Client: The site on this PIN domain-containing protein from Algoriphagus is mostly helical, with greasy side chains set among charged and polar ones. How does a 64-residue minibinder cover the first kind while accommodating the second?

The target sequence is MKIFFDVNVVLDIAIKRTKDPGIFNKLTFALESGKIKGYVTTGLIQTVSYFLLKYLDYNKTREILTIIVPMFHFLDGDEKDILNALRMDSKDIEDAIFYQISLSNQIDAIVTSDRDFLKLSNTYLPVLTPEELVRRLD

The starting binder is MSEEDAAVLYLWARRLAPGLGGGSLEDVKAAVKRLYGDDDISDEELDRLVEEAREAYESVMARQ

Co-folded model of the target and the binder:
Amino acid sequence: MKIFFDVNVVLDIAIKRTKDPGIFNKLTFALESGKIKGYVTTGLIQTVSYFLLKYLDYNKTREILTIIVPMFHFLDGDEKDILNALRMDSKDIEDAIFYQISLSNQIDAIVTSDRDFLKLSNTYLPVLTPEELVRRLD
Amino acid sequence: MSEEDAAVLYLWARRLAPGLGGGSLEDVKAAVKRLYGDDDISDEELDRLVEEAREAYESVMARQ
């Protein structure tokens, strides 16, 4: 099962920002075991790096990225994905780009905690919370 | 420390170790010490922590 991971979920795996880390530990083990194949883009990692640098020092950020990056496969996007994203009725251009890249690469679902991203969910490309994804892996 | 937290510690140490010196067992031990963050941990305590983390990882992964 091919899952695209949004910025907020990657951050929650990378640093324990929530009171209930058990869901993100389960996602980590699902990635490690190969139960799911996790996907991101280079641009997504640039955004993750930006947020990590706001809260951590340079050396800690490098350590976390060294750990996290090998957990994922990387998708390419192109001009067509961006132009298709700009046609979407979405308040967040980055989410729309991730959505279109996911469609172009036969992603089975997107995982996010962002309520506006979740609104893009449909039967063709489900957009799930971390909790919803973990329930589907049981 | 919970079993899941110990398992993640070991997993993260394995991922970090290639960046420290090529991923040897000593590099995994150094990575655990760095990630655990207790500068005063004795070598004997660190060895026990690494073994605990490894066992937790294997237990969790066997249940996947």

Consultant: That depends on the position. All the structures and outcomes here are model predictions, untested by experiment. Each trial is compared with the reference, the best design so far, and every change is in the binder.

Client: In the first helix, Glu4 forms a salt bridge with target Lys26 and touches Phe29. What is the net effect of p.Glu4Leu on binding?

Consultant: A predicted net loss. Leucine touches target Asn25, Lys26 and Phe29, but the extra packing probably cannot repay the lost charge pair. The starting design remains the reference.

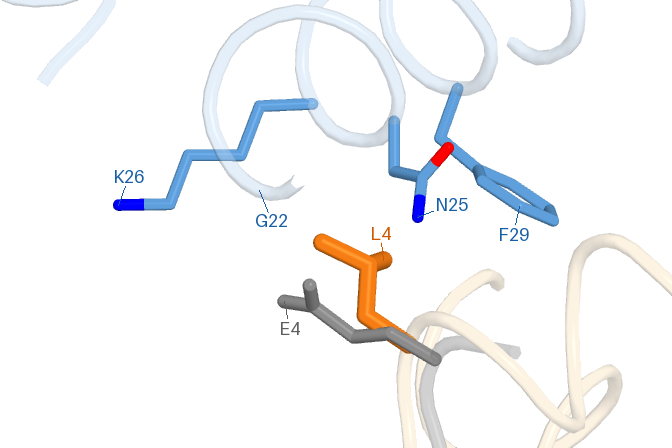
The p.Glu4Leu change near target Asn25, Lys26 and Phe29, with the old side chain gray, the new one orange and target residues blue. Throughout, dashed lines are the polar contacts of just the one model drawn; a bond that most other predictions lack is treated as absent in the text.

Client: Val60, in the third helix, also rests on target Phe29. Does p.Val60Leu raise, lower or preserve binding?

Consultant: It lowers predicted binding. Leucine still meets Phe29, but binder Glu4 loses its hold on that ring and on Lys26. The differently shaped side chain may disturb the neighboring fit.

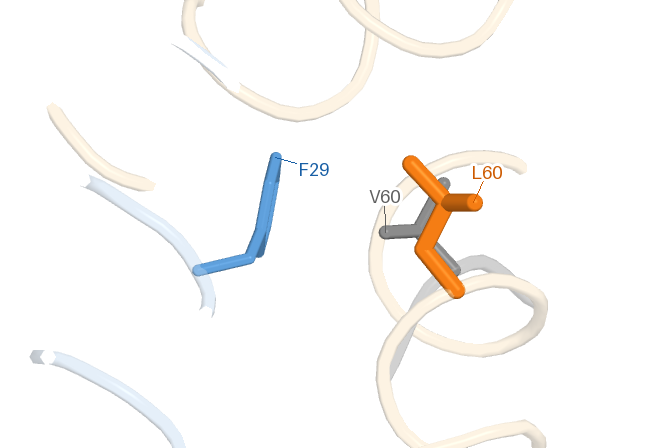
The p.Val60Leu change beside target Phe29.

Client: Leu11, in the first helix, lies against target Glu32. If we make p.Leu11Glu, do we lose affinity?

Consultant: Yes, predicted affinity falls steeply, and the binder has no reliable placement. A likely cause is that one carboxylate now crowds another where a nonpolar side chain used to sit.

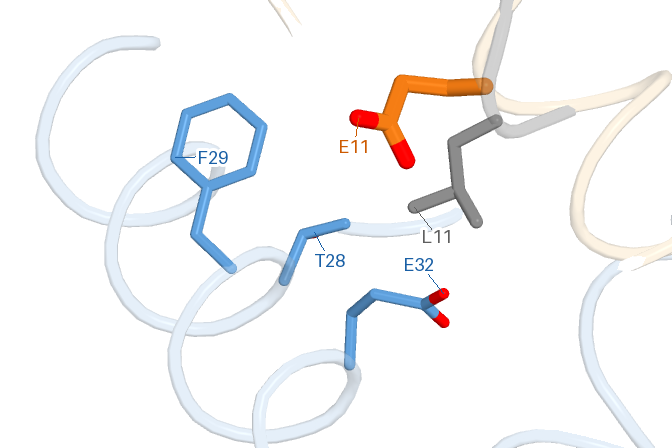
The p.Leu11Glu variant laid onto the earlier pose, near target Thr28, Phe29 and Glu32.

Client: Next door, Trp12 touches target Ile13, Ala14 and Ile67. With p.Trp12Arg, is binding tightened or loosened?

Consultant: Tightened, by the look of the prediction. Arginine keeps the Ile67 contact and hydrogen-bonds to the backbone of Ile13 and Ala14, although binder Asp5 loses its bond to target Asn25. A long nonpolar stem with donors at its tip seems to suit this spot. This becomes the reference.

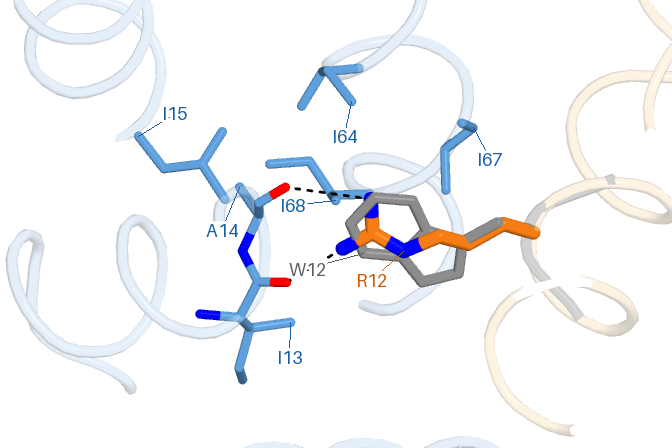
The p.Trp12Arg change near target Ile13, Ala14 and Ile67.

Client: In this reference, Glu4 hydrogen-bonds to target Asn25 and touches Phe29, Arg14 pairs with target Glu32, and Leu16 meets target Glu63 and Thr66. Would you expect p.Glu4Ala, p.Arg14Met and p.Leu16Val together to help engagement?

Consultant: No, they should hinder it severely, and no dependable complex is predicted. Polar partners disappear while a packing side chain shrinks, so no single change can take the blame.

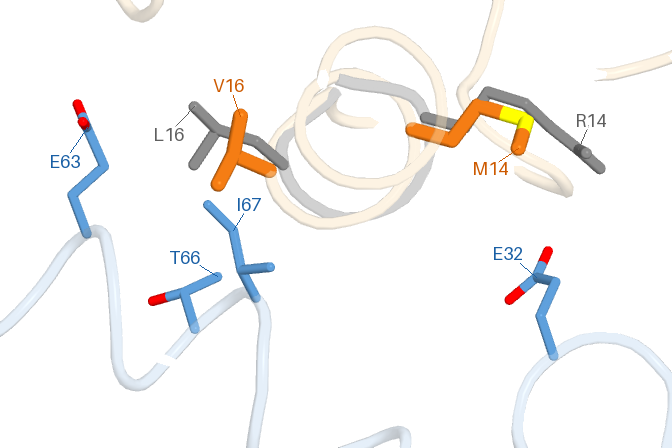
The p.Leu16Val and p.Arg14Met changes laid onto the earlier pose, near target Glu32, Glu63, Thr66 and Ile67.

Client: Val8 and Val60 both touch target Phe29, while Gly22, in a binder loop, has no lasting contact. Is the variant with p.Val8Leu, p.Gly22Ser and p.Val60Ile worse at binding than the reference?

Consultant: No, it is predicted to be better. Leu8 spans target Asn25, Thr28 and Phe29, Ile60 stays on Phe29, and Ser22 makes no stable contact. Fuller coverage around the ring is plausible, but the credit cannot be divided. All three changes enter the reference.

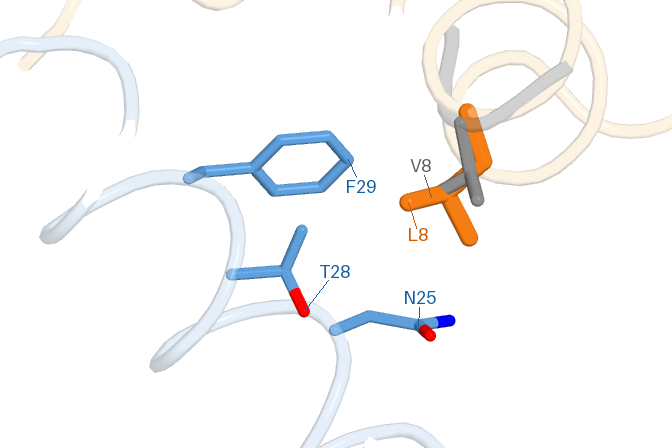
The p.Val8Leu change near target Asn25, Thr28 and Phe29.

Client: Pro18, in the first helix, has no persistent contact with the target. What is the net effect of p.Pro18Arg?

Consultant: A net gain in predicted binding. Arg18 has no lasting partner either, but binder Leu16 and Leu20 pick up target Thr66, and Leu35 picks up Glu63. Proline lacks the backbone NH that a helix uses, so replacing it may let this segment settle. We carry it forward.

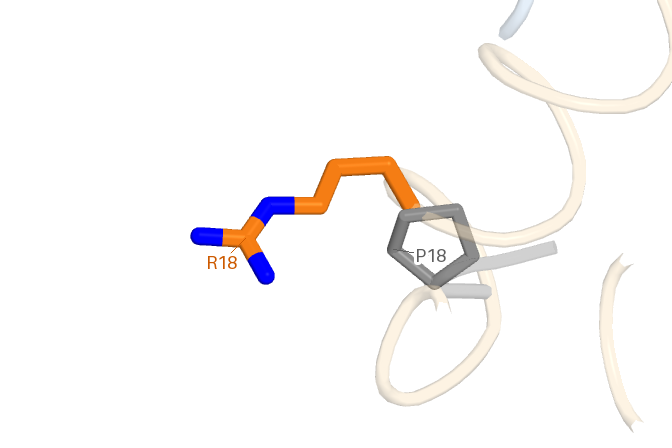
The p.Pro18Arg change, with no target residue close enough to be drawn.

Client: Leu16 now lies across target Glu63, Thr66 and Ile67. Does p.Leu16Arg raise, lower or preserve binding?

Consultant: It lowers predicted binding sharply, leaving the placement uncertain. Despite the nearby glutamate, this looks like a snug packing position where a long, charged side chain is hard to house.

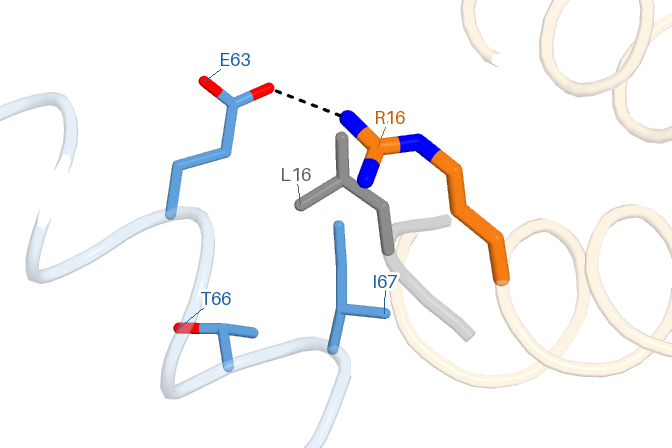
The p.Leu16Arg change near target Glu63, Thr66 and Ile67.

Client: Binder Arg15 forms a salt bridge with target Glu32 and touches Ile67. If we make p.Arg15Ile, do we lose affinity?

Consultant: No, predicted affinity is about the same. Isoleucine gives up the bridge but lies against target Ile67, Pro70 and Met71, apparently an even trade. The reference keeps Arg15.

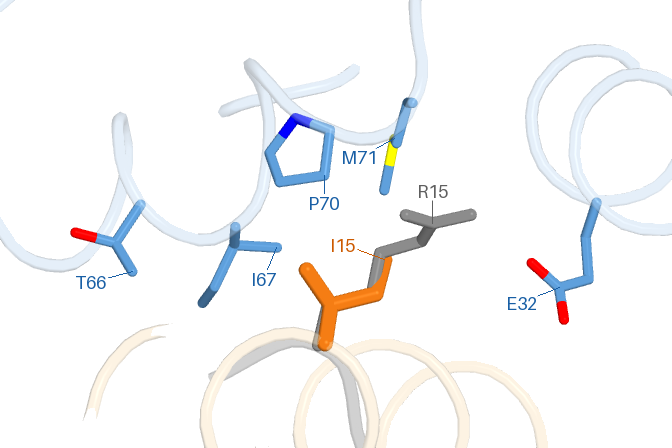
The p.Arg15Ile change near target Glu32, Ile67, Pro70 and Met71.

Client: Glu4 meets target Asn25 and Phe29, Leu11 covers Thr28, Phe29 and Glu32, and Arg12 meets Ile67 and the backbone of Ile13 and Ala14. With p.Glu4Arg, p.Leu11Asn and p.Arg12Glu, is binding tightened or loosened?

Consultant: Greatly loosened in the prediction, with no convincing arrangement of the chains. Glutamate cannot donate arginine's hydrogen bonds, asparagine is a poor substitute for a greasy contact, and the charge at position 4 reverses. Any of these could contribute.

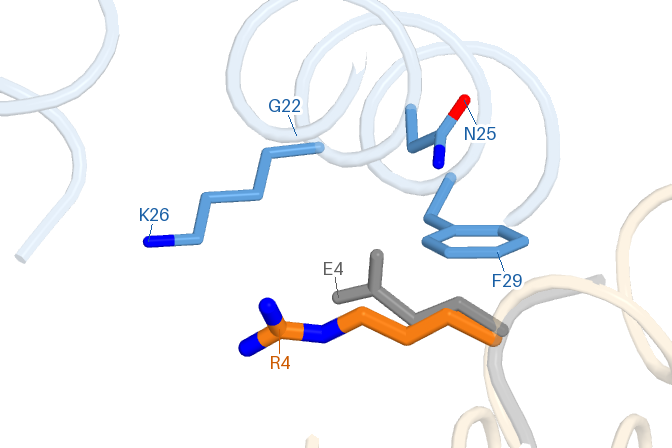
The p.Glu4Arg change laid onto the earlier pose, near target Asn25, Lys26 and Phe29.

Client: Leu8 sits against target Asn25, Thr28 and Phe29. Would you expect p.Leu8Glu to help the binder engage?

Consultant: No, it should hinder engagement badly. The modelled glutamate only grazes those residues. A carboxylate probably favors water over lying against the ring, which leaves the patch poorly covered.

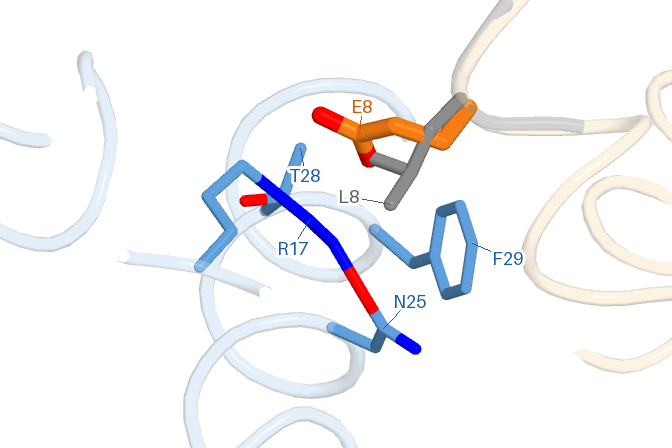
The p.Leu8Glu change near target Asn25, Thr28 and Phe29.

Client: Leu20, toward the end of the first helix, touches target Thr66. Is the p.Leu20Arg variant worse at binding than the reference?

Consultant: No, it is better in the prediction, and becomes the reference. Arginine lies against target Glu63 instead. A positive charge near that acid may help, though no salt bridge is seen.

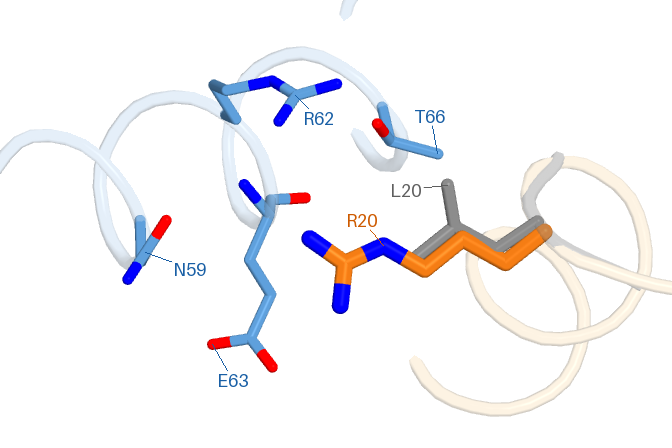
The p.Leu20Arg change near target Asn59, Arg62, Glu63 and Thr66.

Client: In the third helix, Met61 reaches target Phe29, Glu32 and Ser33. What is the net effect of p.Met61Ala?

Consultant: A large predicted net loss. Alanine keeps no regular contact, binder Glu4 and Gln64 leave target Phe29, and Leu11 leaves Thr28. Methionine's reach seems to support the surrounding contacts as well as its own.

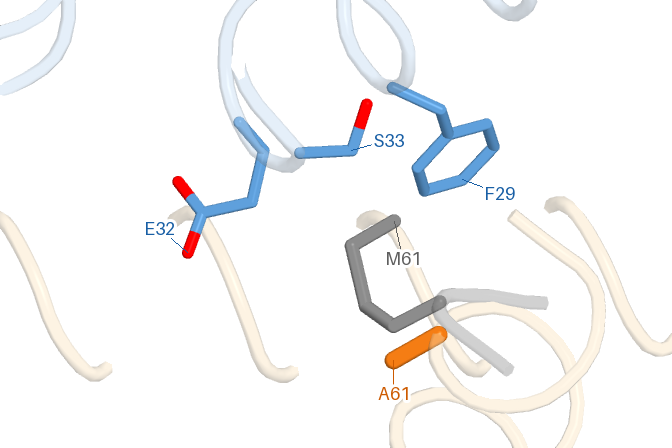
The p.Met61Ala change near target Phe29, Glu32 and Ser33.

Client: Back to Leu16, on target Glu63, Thr66 and Ile67. Does p.Leu16Phe raise, lower or preserve binding?

Consultant: It lowers predicted binding. Phenylalanine touches the same residues, while binder Arg20 shifts from Glu63 to Thr66 and Arg15 gains a hydrogen bond to the backbone of target Pro70. Given the arginine result here, size and shape probably matter alongside nonpolar character.

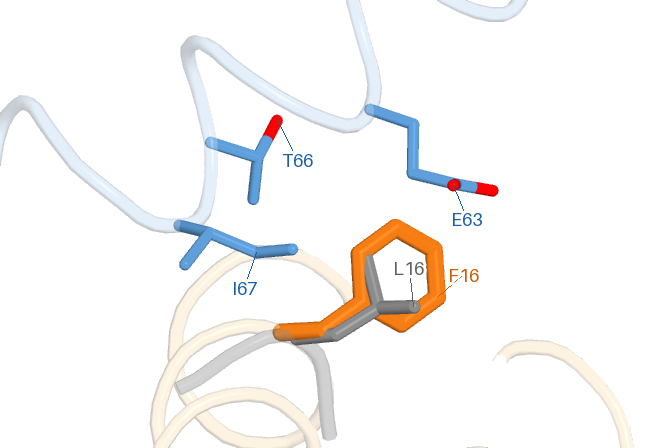
The p.Leu16Phe change near target Glu63, Thr66 and Ile67.

Client: Leu35, in the second helix, touches target Glu63 and Ile67. If we make p.Leu35Val, do we lose affinity?

Consultant: Yes, predicted affinity falls. Valine seems too short to stay in contact. Binder Arg20 gains a salt bridge with Glu63, but that apparently does not compensate.

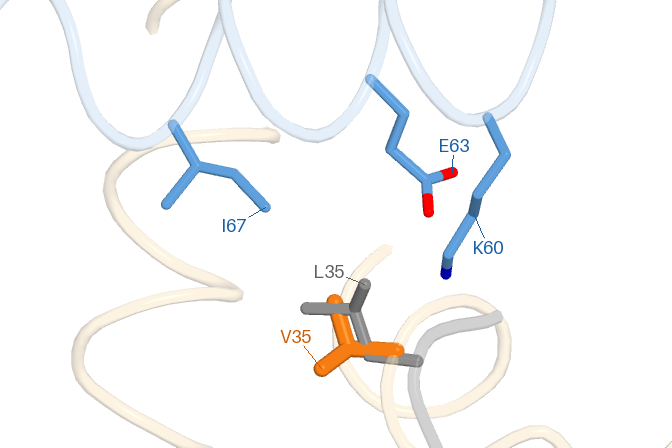
The p.Leu35Val change near target Lys60, Glu63 and Ile67.

Client: Leu11 covers target Thr28, Phe29 and Glu32. With p.Leu11Val, is binding tightened or loosened?

Consultant: Loosened, going by the model. Valine reaches only Glu32, and binder Leu35 loses target Glu63. Together with the glutamate result, this suggests that position 11 needs both nonpolar character and leucine's length.

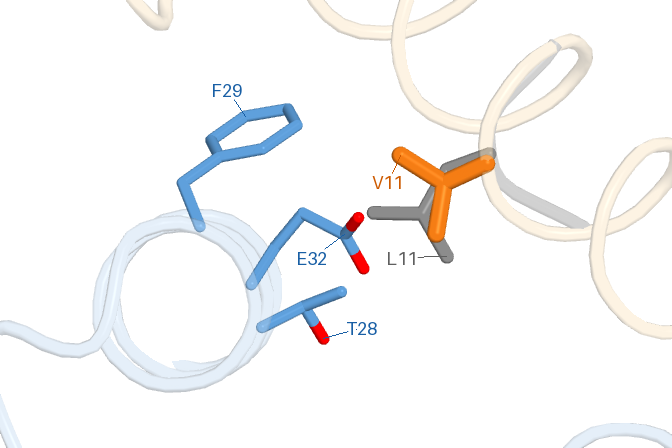
The p.Leu11Val change near target Thr28, Phe29 and Glu32.

Client: Leu8 meets target Asn25, Thr28 and Phe29, Leu16 meets Glu63, Thr66 and Ile67, and Ile60 meets Phe29. Would you expect p.Leu8Val, p.Leu16Arg and p.Ile60Val together to help engagement?

Consultant: No, they should hinder it greatly, and the predicted docking is unreliable. On its own, p.Leu16Arg has a similar effect in an earlier reference, so this says little about the two valines.

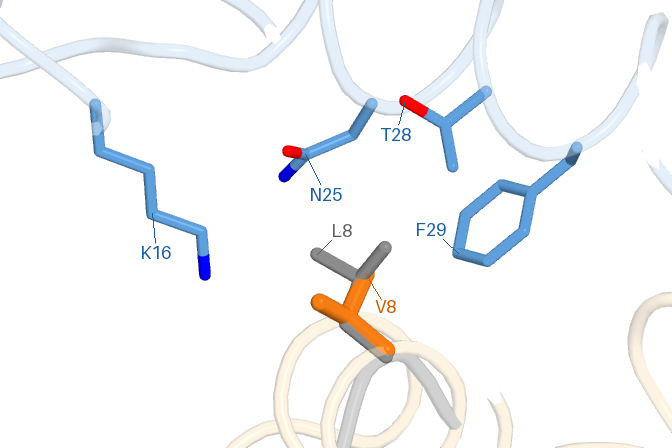
The p.Leu8Val change laid onto the earlier pose, near target Asn25, Thr28 and Phe29.

Client: Take Leu35 again, against target Glu63 and Ile67. Is the p.Leu35Tyr variant worse at binding than the reference?

Consultant: Yes, it is predicted to be worse. Tyrosine keeps Ile67 but loses Glu63, which again forms a salt bridge with binder Arg20. Since valine also falls short, leucine's intermediate size seems the better fit.

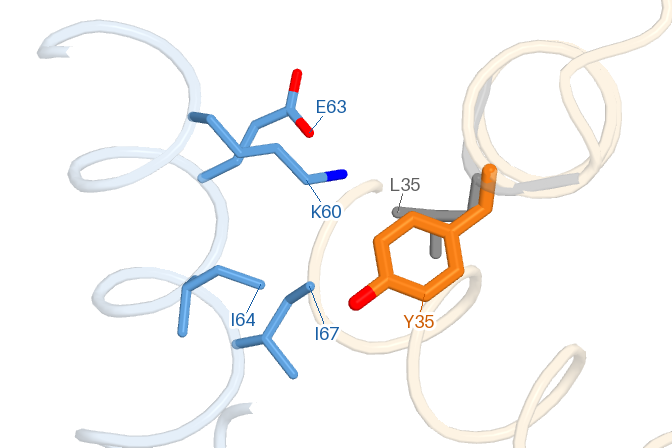
The p.Leu35Tyr change near target Lys60, Glu63, Ile64 and Ile67.

Client: Arg12 bonds to the backbone of target Ile13 and Ala14 and touches Ile67. What is the net effect of p.Arg12Gln?

Consultant: A net loss in predicted binding. Glutamine keeps Ile67 but not the backbone bonds, and binder Leu35 loses target Glu63 and Ile67. Tryptophan also lacks those bonds, so arginine's reach and donor-rich tip probably explain its advantage over both.

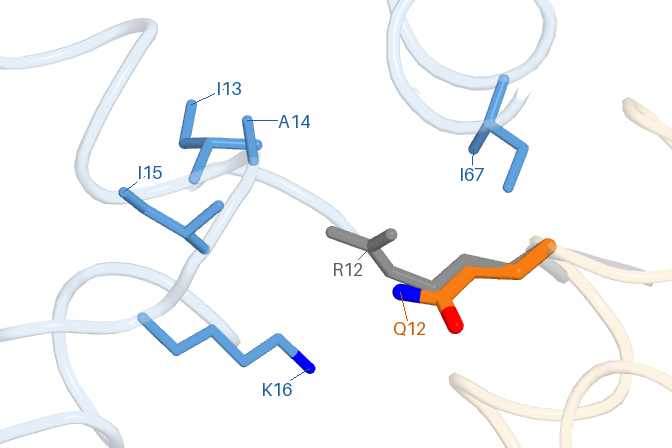
The p.Arg12Gln change near target Ile13, Ala14 and Ile67.

Client: Which design comes out best overall?

Consultant: The one carrying p.Val8Leu, p.Trp12Arg, p.Pro18Arg, p.Leu20Arg, p.Gly22Ser and p.Val60Ile. It is predicted to bind far better than the start, with a confidently modelled interface.

Its sequence is MSEEDAALLYLRARRLARGRGSGSLEDVKAAVKRLYGDDDISDEELDRLVEEAREAYESIMARQ

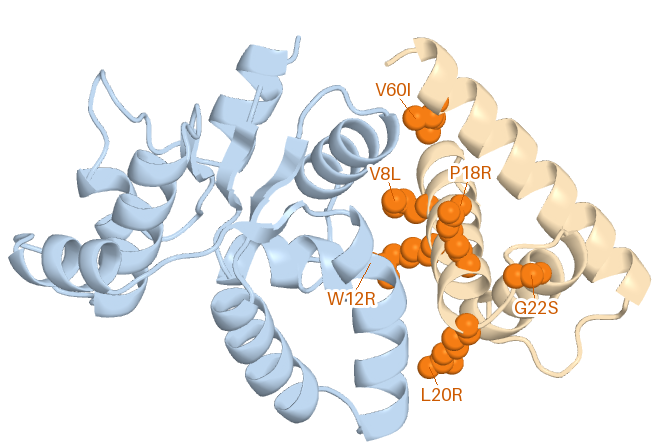
The final complex, with the target pale blue, the binder pale orange and the side chains that differ from the start as orange spheres.

Client: So what does this target want from a binder?

Consultant: The predictions favor well-fitted nonpolar side chains on two patches. Around target Phe29, that means binder Leu8, Leu11 and the long Met61, with Ile60 alongside, though its own benefit is never isolated. Around target Ile67 and the stem of Glu63, it means Leu16 and Leu35.

They also favor polar groups in particular places: Arg12 for the backbone of target Ile13 and Ala14, Arg20 near target Glu63, and glutamate over leucine at position 4. Binder Arg14 and Arg15 pair with target Glu32, and Arg34 with Glu63, although isoleucine serves about equally at 15. At 18, arginine is preferred to proline, perhaps for the helix's sake.

They argue against acids at binder positions 8 and 11, arginine at 16, shorter side chains at 11, 35 and 61, aromatic rings at 16 and 35, and leucine at 60. A new salt bridge is not expected to rescue a design that gives up good packing.